The target is a UspA domain-containing protein from Ilumatobacter, or possibly one domain of it.

Target sequence: MKLLIGVDDSQESRHAIDVAFEFFGTDADYTVMSIGETRPVFSTGFAGGTFASAVDLTESFDAAHQAALELARDAAASLPVDAEVNAHVGHPGVELCEAAAELEAAAVVIGSHDKNAWERLLHPSIGRYLVDNAPCPVIVVR

The site includes an edge strand (V138 to V141), the neighbouring R142, the loop around P137 and a helix bearing E22, F23 and F24. A 72-residue minibinder lays its second strand along that edge and its first helix beside the target's helix.

Starting binder: QNFELPEEIRELFFGNALGVYFPAGKKYDEEILREILKKVIKYVLKKVEKGEIKLSEEDQEKLKKMLEKLNQ

Predicted structure:
Amino acid sequence: MKLLIGVDDSQESRHAIDVAFEFFGTDADYTVMSIGETRPVFSTGFAGGTFASAVDLTESFDAAHQAALELARDAAASLPVDAEVNAHVGHPGVELCEAAAELEAAAVVIGSHDKNAWERLLHPSIGRYLVDNAPCPVIVVR
Amino acid sequence: QNFELPEEIRELFFGNALGVYFPAGKKYDEEILREILKKVIKYVLKKVEKGEIKLSEEDQEKLKKMLEKLNQ
Repeated sequence: MKLLIGVDDSQESRHAIDVAFEFFGTDADYTVMSIGETRPVFSTGFAGGTFASAVDLTESFDAAHQAALELARDAAASLPVDAEVNAHVGHPGVELCEAAAELEAAAVVIGSHDKNAWERLLHPSIGRYLVDNAPCPVIVVR
Repeated sequence: QNFELPEEIRELFFGNALGVYFPAGKKYDEEILREILKKVIKYVLKKVEKGEIKLSEEDQEKLKKMLEKLNQ
């Protein structure tokens, strides 16, 4: 059984990893994935503005990807078994859905720091996109 | 092999600790779905026993019966 765990730098994500392992144990194959934010590309051609070079944009993307990869590695280290580590840059909901499909994941597990009622978790957010679009069940841990 | 979940089972919430969502319009492998549901119910019942999730006696009994049916 293949499992995808979506993480960020929160304690809720670390709790979600612990819960995922409690559910599925040592016999599951774990992939821990973090999504780096896309930085808005902003060019100003108006008086006195600066323009980001193609090199600067590439370095910003690479830095975001590397930070996401390190975060996923750190999160995966809390598992008592070896796990695949993955990182992408983009919209977290879209990237998690695509990764779940590619892996043929049996489930996606994410943490939530939203303390509101469960219907408000479905507010326009990563969780809402994932719940509506994932190719498999989505487990949300609080 | 594949089946679609009835809409009334699309979202399962267990206190303020856990939610399980089944995206609509997807075909699920029955065996995988049963295993996921068994694992979720076992986890919830364990947490209730430890006092970490609060469920009524009625809800606990419903989960135990559901688990029994999933094991058939």

All structures and binding effects here come from computer prediction, with no laboratory testing. Each candidate is built from the current lead, initially the starting binder, and compared with it. Mutated residues always belong to the binder, and the residues they contact to the target.

## Candidate 1

L18 rests on F23 and V141, Y21 on L121, L122, V131 and V140, and K26 on P135, while K47 forms a salt bridge with E22. Do L18R, Y21F, K26H and K47Q confer improved predicted recognition?

No, predicted recognition worsens greatly, and the binder cannot be placed reliably. Putting a charge against hydrophobic residues and removing a salt bridge may both contribute.

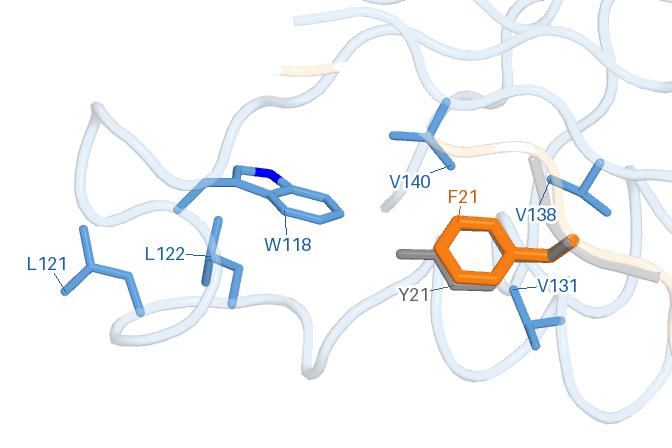
Y21F near target W118, L121, L122 and V131, with the old side chain gray, the new one orange and target residues blue. Each close-up shows one of several predicted models, with close polar atoms joined by dashes; the text counts only contacts that most of the models share.

## Candidate 2

E35 only grazes M1. Might the E35A variant be expected to bind more poorly?

No, binding should be similar. Alanine grazes M1 too, suggesting that the glutamate contributes little here. The lead is unchanged.

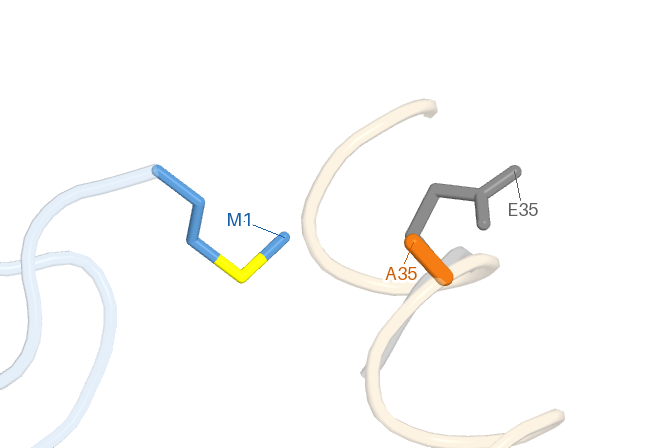
E35A beside target M1.

## Candidate 3

L18, Y21 and K26 have the contacts described above, and P23 lies against A134 and C136. Do L18D, Y21I, P23E and K26A make a better or worse predicted binder?

A much worse one, with no dependable binding position. Two acids replace nonpolar contact residues, and shedding their surrounding water is probably costly.

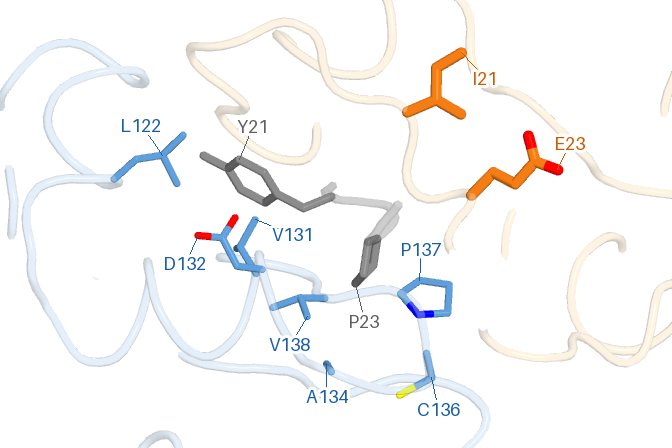
Y21I and P23E overlaid on the earlier pose, near target V131, A134 and C136.

## Candidate 4

F13 leans on W118, L18 on the target's F23 and V141, Y21 on the V131 patch, and P23 on A134 and C136. With F13Y, L18F, Y21F and P23V, would predicted binding remain the same?

No, it would decrease. The binder shifts: F21 moves onto F23 and V141, F18 loses steady contact, and the original backbone hydrogen bonds to V140 and R142 break. Altered strand pairing may explain the decline.

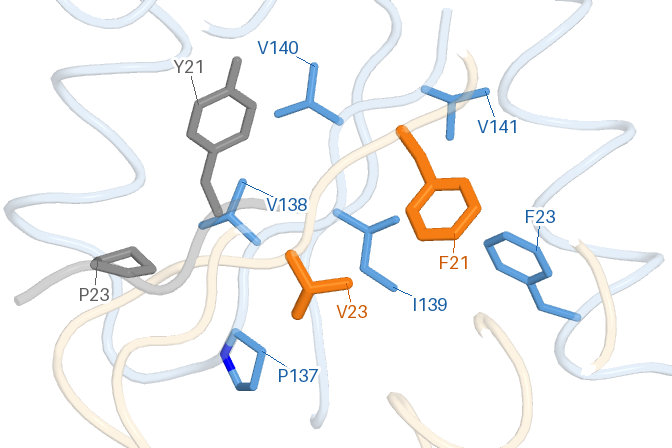
Y21F and P23V, with the old binder overlaid on the new pose, near target F23, I139 and V141.

## Candidate 5

R10 has no stable contact, Y21 bonds through its backbone to V138, F22 covers P137, and K26 touches P135. Is the R10K, Y21D, F22L, K26I variant a predicted improvement?

No, it is a step backward. D21 pairs with V140 and forms a salt bridge with R142, while L22 moves to I139. The new charge pair apparently cannot repay the lost aromatic packing.

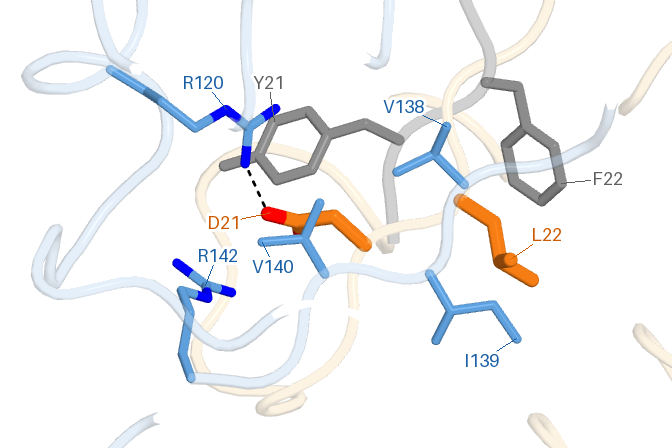
Y21D and F22L, with the old binder overlaid on the new pose, near target I139, V140 and R142.

## Candidate 6

L18 sits against F23 and V141. Does L18A alone improve predicted recognition?

No, recognition worsens. Alanine merely brushes V140, and the binder's G15 loses its hydrogen bond to W118. A methyl group probably leaves leucine's space underfilled.

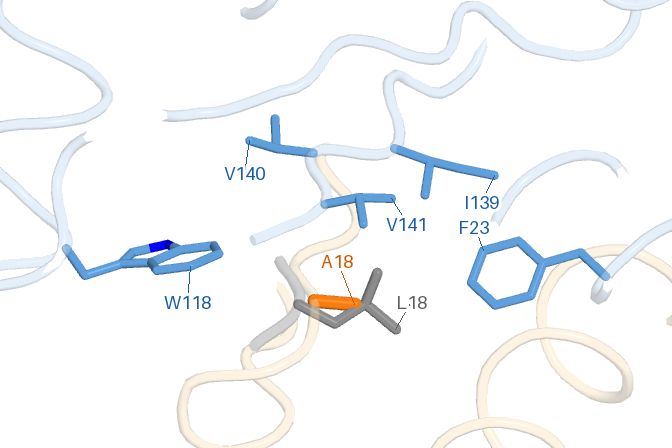
L18A near target F23, V140 and V141.

## Candidate 7

L18 touches F23 and V141, G19 pairs with the backbone of V140, and Y43 lies across V19, E22 and F23. Might L18A, G19S and Y43T together be expected to bind more poorly?

No, they should bind better, and this becomes the current lead. A18 touches F23, S19 keeps the strand pairing and adds a hydrogen bond to R142, and T43 bonds to E22's backbone while packing against E22 and F23. Since L18A alone is unfavorable, one or both new hydroxyl residues probably compensate.

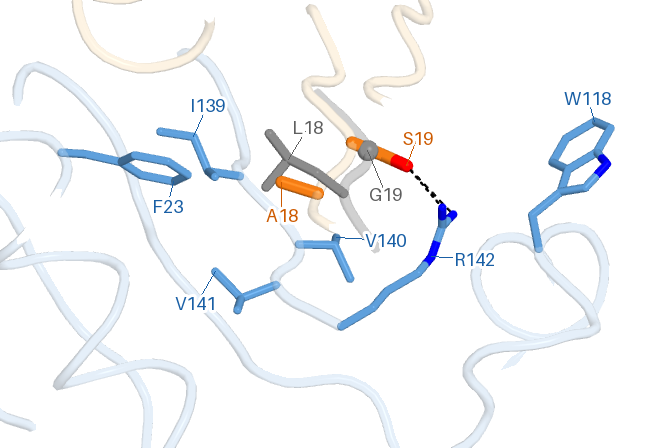
L18A and G19S near target F23, V140 and R142.

## Candidate 8

T43 bonds to the backbone of E22 and touches F23. Does T43D make a better or worse predicted binder?

A worse one. Aspartate still touches F23, but loses the hydrogen bond and brings a negative charge near E22, which likely repels it.

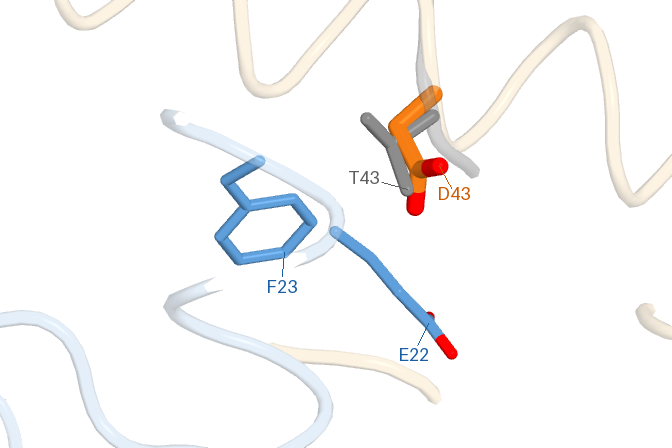
T43D beside target E22 and F23.

## Candidate 9

A17 contacts R142 through a backbone hydrogen bond. If A17Y were the only difference, would predicted binding remain the same?

No, it would increase, making this the current lead. Tyrosine keeps that bond, packs against V19 and F23, and hydrogen-bonds to E22. A ring tipped with a hydroxyl seems well suited to this greasy patch with its acidic edge.

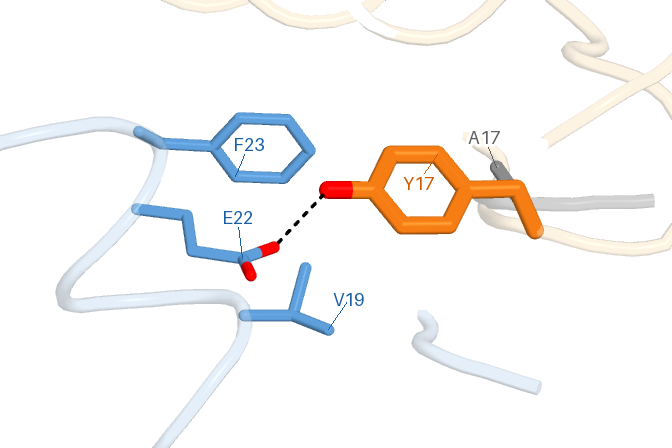
A17Y near target V19, E22 and F23.

## Candidate 10

N16, in a loop, now just skims R142. Is N16E a predicted improvement?

No, it is on par and is not kept. Glutamate only skims K115 and R142, probably too loosely for opposite charges to help. Nearby binder residues gain backbone bonds to R142, but its A18 leaves the target's F23.

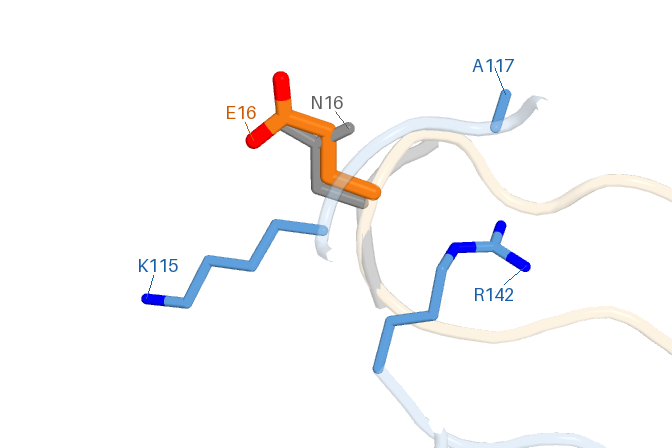
N16E near target K115 and R142.

## Candidate 11

V40 nestles against F23. Does V40W improve predicted recognition?

No, recognition worsens sharply. Tryptophan reaches both F23 and I139, but the binder loses T43's bond to E22, A18's contact with F23 and K26's with P135. The bulky ring probably wedges the surfaces apart.

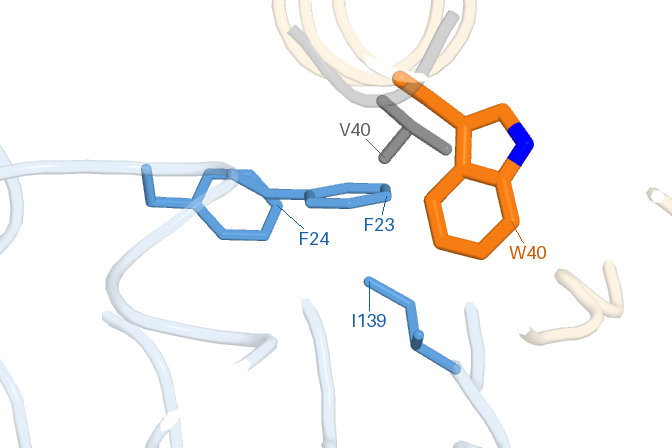
V40W near target F23, F24 and I139.

## Candidate 12

F13 now lacks a stable contact, S19 and Y21 both hydrogen-bond to R142, Y21 also covers V131 and V140, and K26 touches P135. Might F13E, S19H, Y21K and K26D be expected to weaken binding?

Yes, poorer binding is expected. H19 preserves serine's bonds, but K21 loses the V140 packing and the R142 bond, and D26 leaves P135. Thinner packing is a plausible cause, though no single mutation can be blamed.

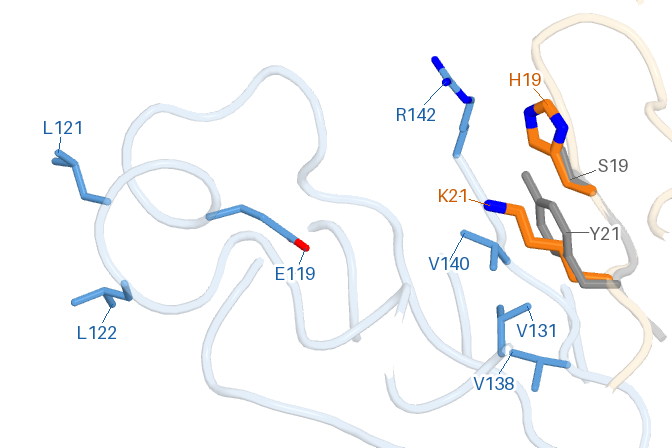
Y21K and S19H near target V131, V140 and R142.

## Candidate 13

T43 combines packing on E22 and F23 with a bond to E22's backbone. Does T43F make a better or worse predicted binder?

A far worse one. Phenylalanine touches both residues but cannot form the hydrogen bond, and the binder's A18 loses F23. As with aspartate, threonine's small hydroxyl-bearing side chain appears to be missed.

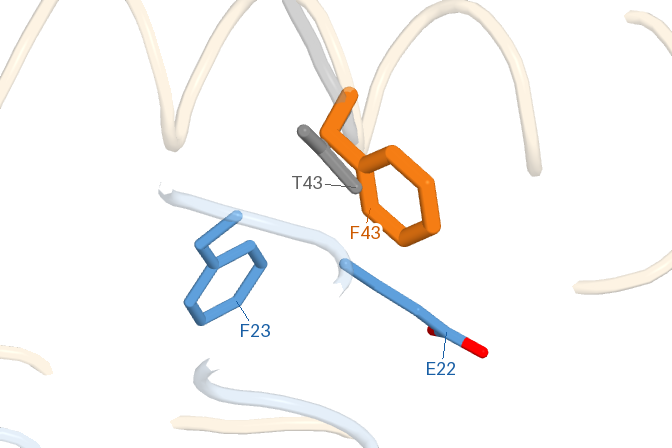
T43F beside target E22 and F23.

## Candidate 14

Y28 covers C136 and P137, I36 meets M1, F24 and A106, K39 lies on F24, and V40 on F23. With Y28V, I36L, K39W and V40M, would predicted binding remain the same?

No, it would fall steeply. All four positions retain faint contact at most, and the binder's Y17 loses V19 and E22. The reshaped helix face probably no longer fits.

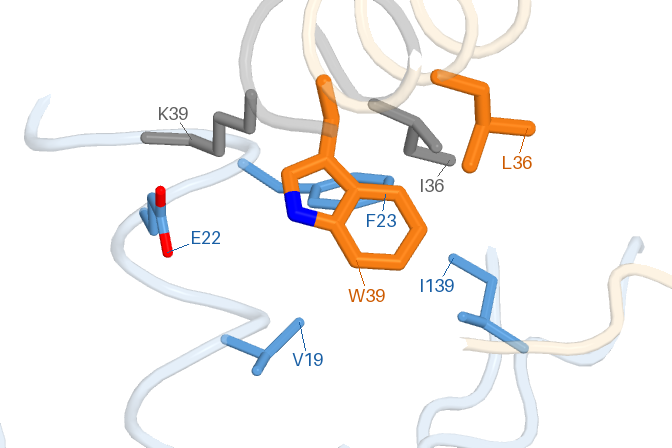
I36L and K39W, with the old binder overlaid on the new pose, near target F23 and I139.

## Candidate 15

Y21 bonds to R142, P23 touches V131, A134 and C136, V40 meets the target's F23, and T43 bonds to E22. Is the Y21F, P23E, V40I, T43M variant a predicted improvement?

No, it is a large step backward. I40 adds I139, but F21 and M43 lose those hydrogen bonds, and the new glutamate only grazes D132. Lost hydroxyls and lost proline packing may both matter.

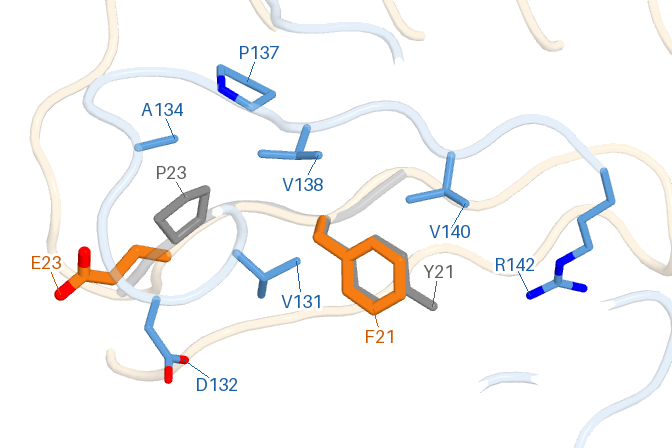
Y21F and P23E near target V131, D132 and R142.

## Candidate 16

N16 skims R142, Y21 bonds to it while covering V131 and V140, and V40 touches F23. Do N16E, Y21H and V40I improve predicted recognition?

No, recognition is essentially unaffected, and the lead stands. H21 keeps the packing and strand pairing without the R142 bond, suggesting that bond is dispensable. I40 reaches I139, apparently without tryptophan's crowding.

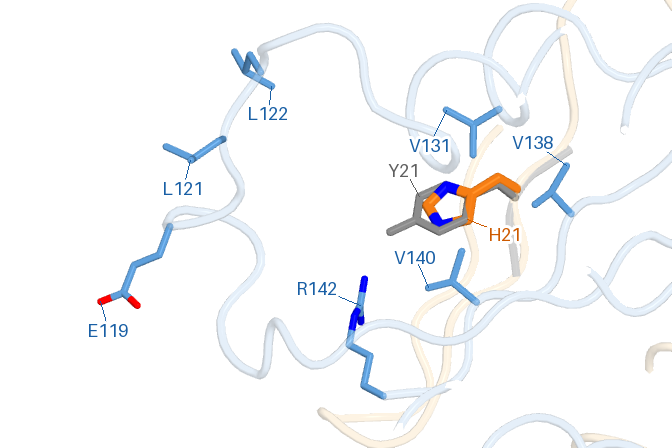
Y21H near target V131, V140 and R142.

## Candidate 17

V40's partner is the hydrophobic F23. Might V40E be expected to bind more poorly?

No, binding should be similar, and valine stays. Glutamate packs against F23 and F24, perhaps using its methylene groups while its charge remains exposed. Bulk seems to matter more here than polarity.

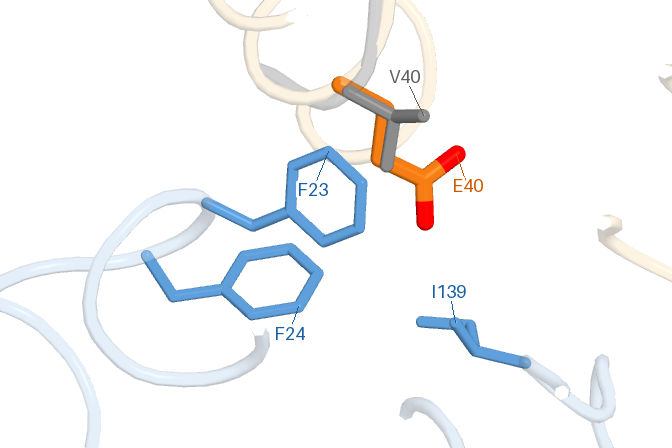
V40E near target F23 and F24.

## Candidate 18

L5 and F13 have no stable contacts, Y21 covers V131 and V140, and I36 meets M1, F24 and A106. Do L5V, F13R, Y21H and I36L make a better or worse predicted binder?

A better one, which becomes the current lead. V5 and R13 make no lasting contact, and H21 keeps the ring packing. L36 exchanges A106 for A107 and P137, while the binder's V40 gains F24. Improved helix packing may be responsible, but I36L is never tested alone and also appears in the unfavorable candidate 14.

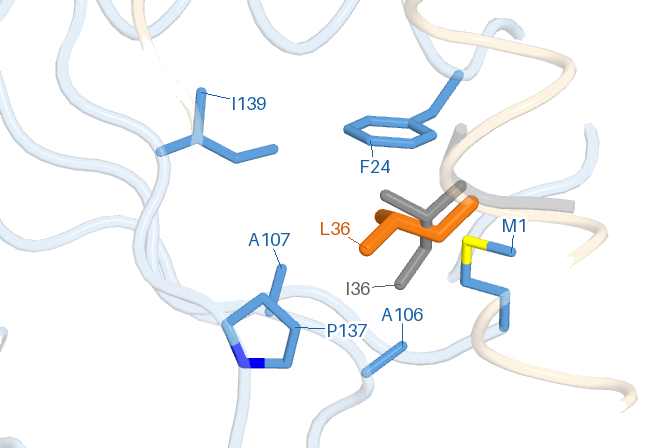
I36L near target M1, F24, A107 and P137.

## Candidate 19

Y17 engages V19, E22 and F23, the binder's F22 covers P137, and K26 brushes N133 to P135. With Y17E, F22K and K26I, would predicted binding remain the same?

No, it would drop greatly. E17 retains only its backbone bond to R142, and K22 loses steady contact. I26 settles on P135, which seemingly cannot offset the loss of two aromatic rings.

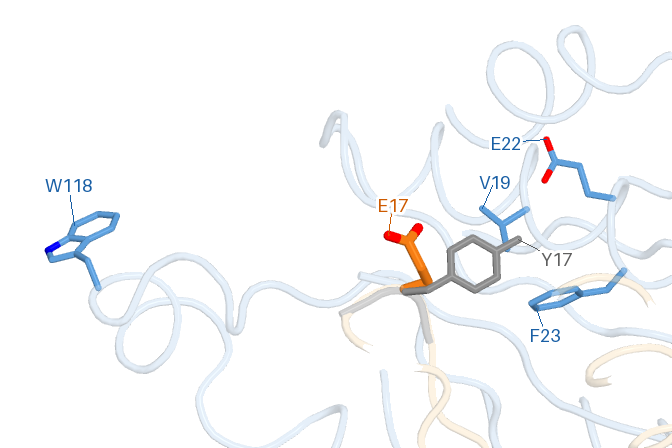
Y17E near target V19, E22 and F23.

## What the target wants

The best design is candidate 18, carrying L5V, F13R, A17Y, L18A, G19S, Y21H, I36L and Y43T. Its interface is modelled confidently, and it is predicted to bind far better than the starting binder.

Final binder: QNFEVPEEIRELRFGNYASVHFPAGKKYDEEILRELLKKVIKTVLKKVEKGEIKLSEEDQEKLKKMLEKLNQ

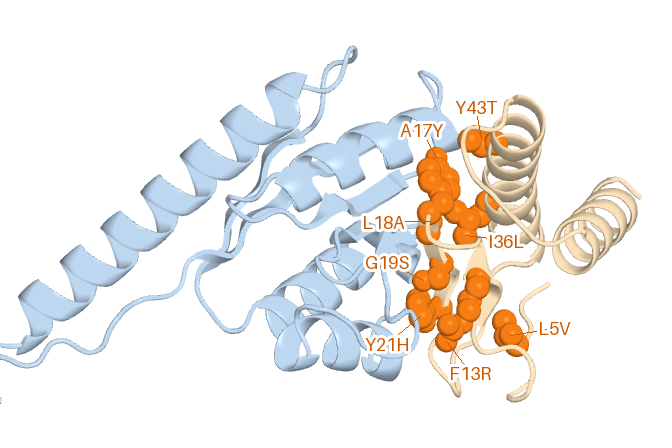
The final complex, with the target pale blue, the binder pale orange and side chains that differ from the start as orange spheres.

The predictions favor a binder strand whose positions 17, 19 and 21 pair with the backbones of the target's R142, V140 and V138. Tyrosine at 17 has the clearest support, covering V19 and F23 while bonding to E22. Serine suits 19, and tyrosine or histidine at 21 covers V131 and V140. The binder's V20 packs against I139, and its F22, P23 and Y28 enclose the loop around P137, though these are not tested singly.

On the binder's helix, the predictions favor leucine or isoleucine at 36 and a modestly sized residue at 40, facing the target's F23 and F24. Threonine at 43 bonds to E22's backbone, and lysine at 47 pairs with its charge.

They argue against tryptophan at 40, aspartate or phenylalanine at 43, and shortening L18 without compensating changes. Combinations that put charges at 17, 18 or 21 to 23 also fare poorly, whereas the substitutions tried at 16 and 35 make little predicted difference.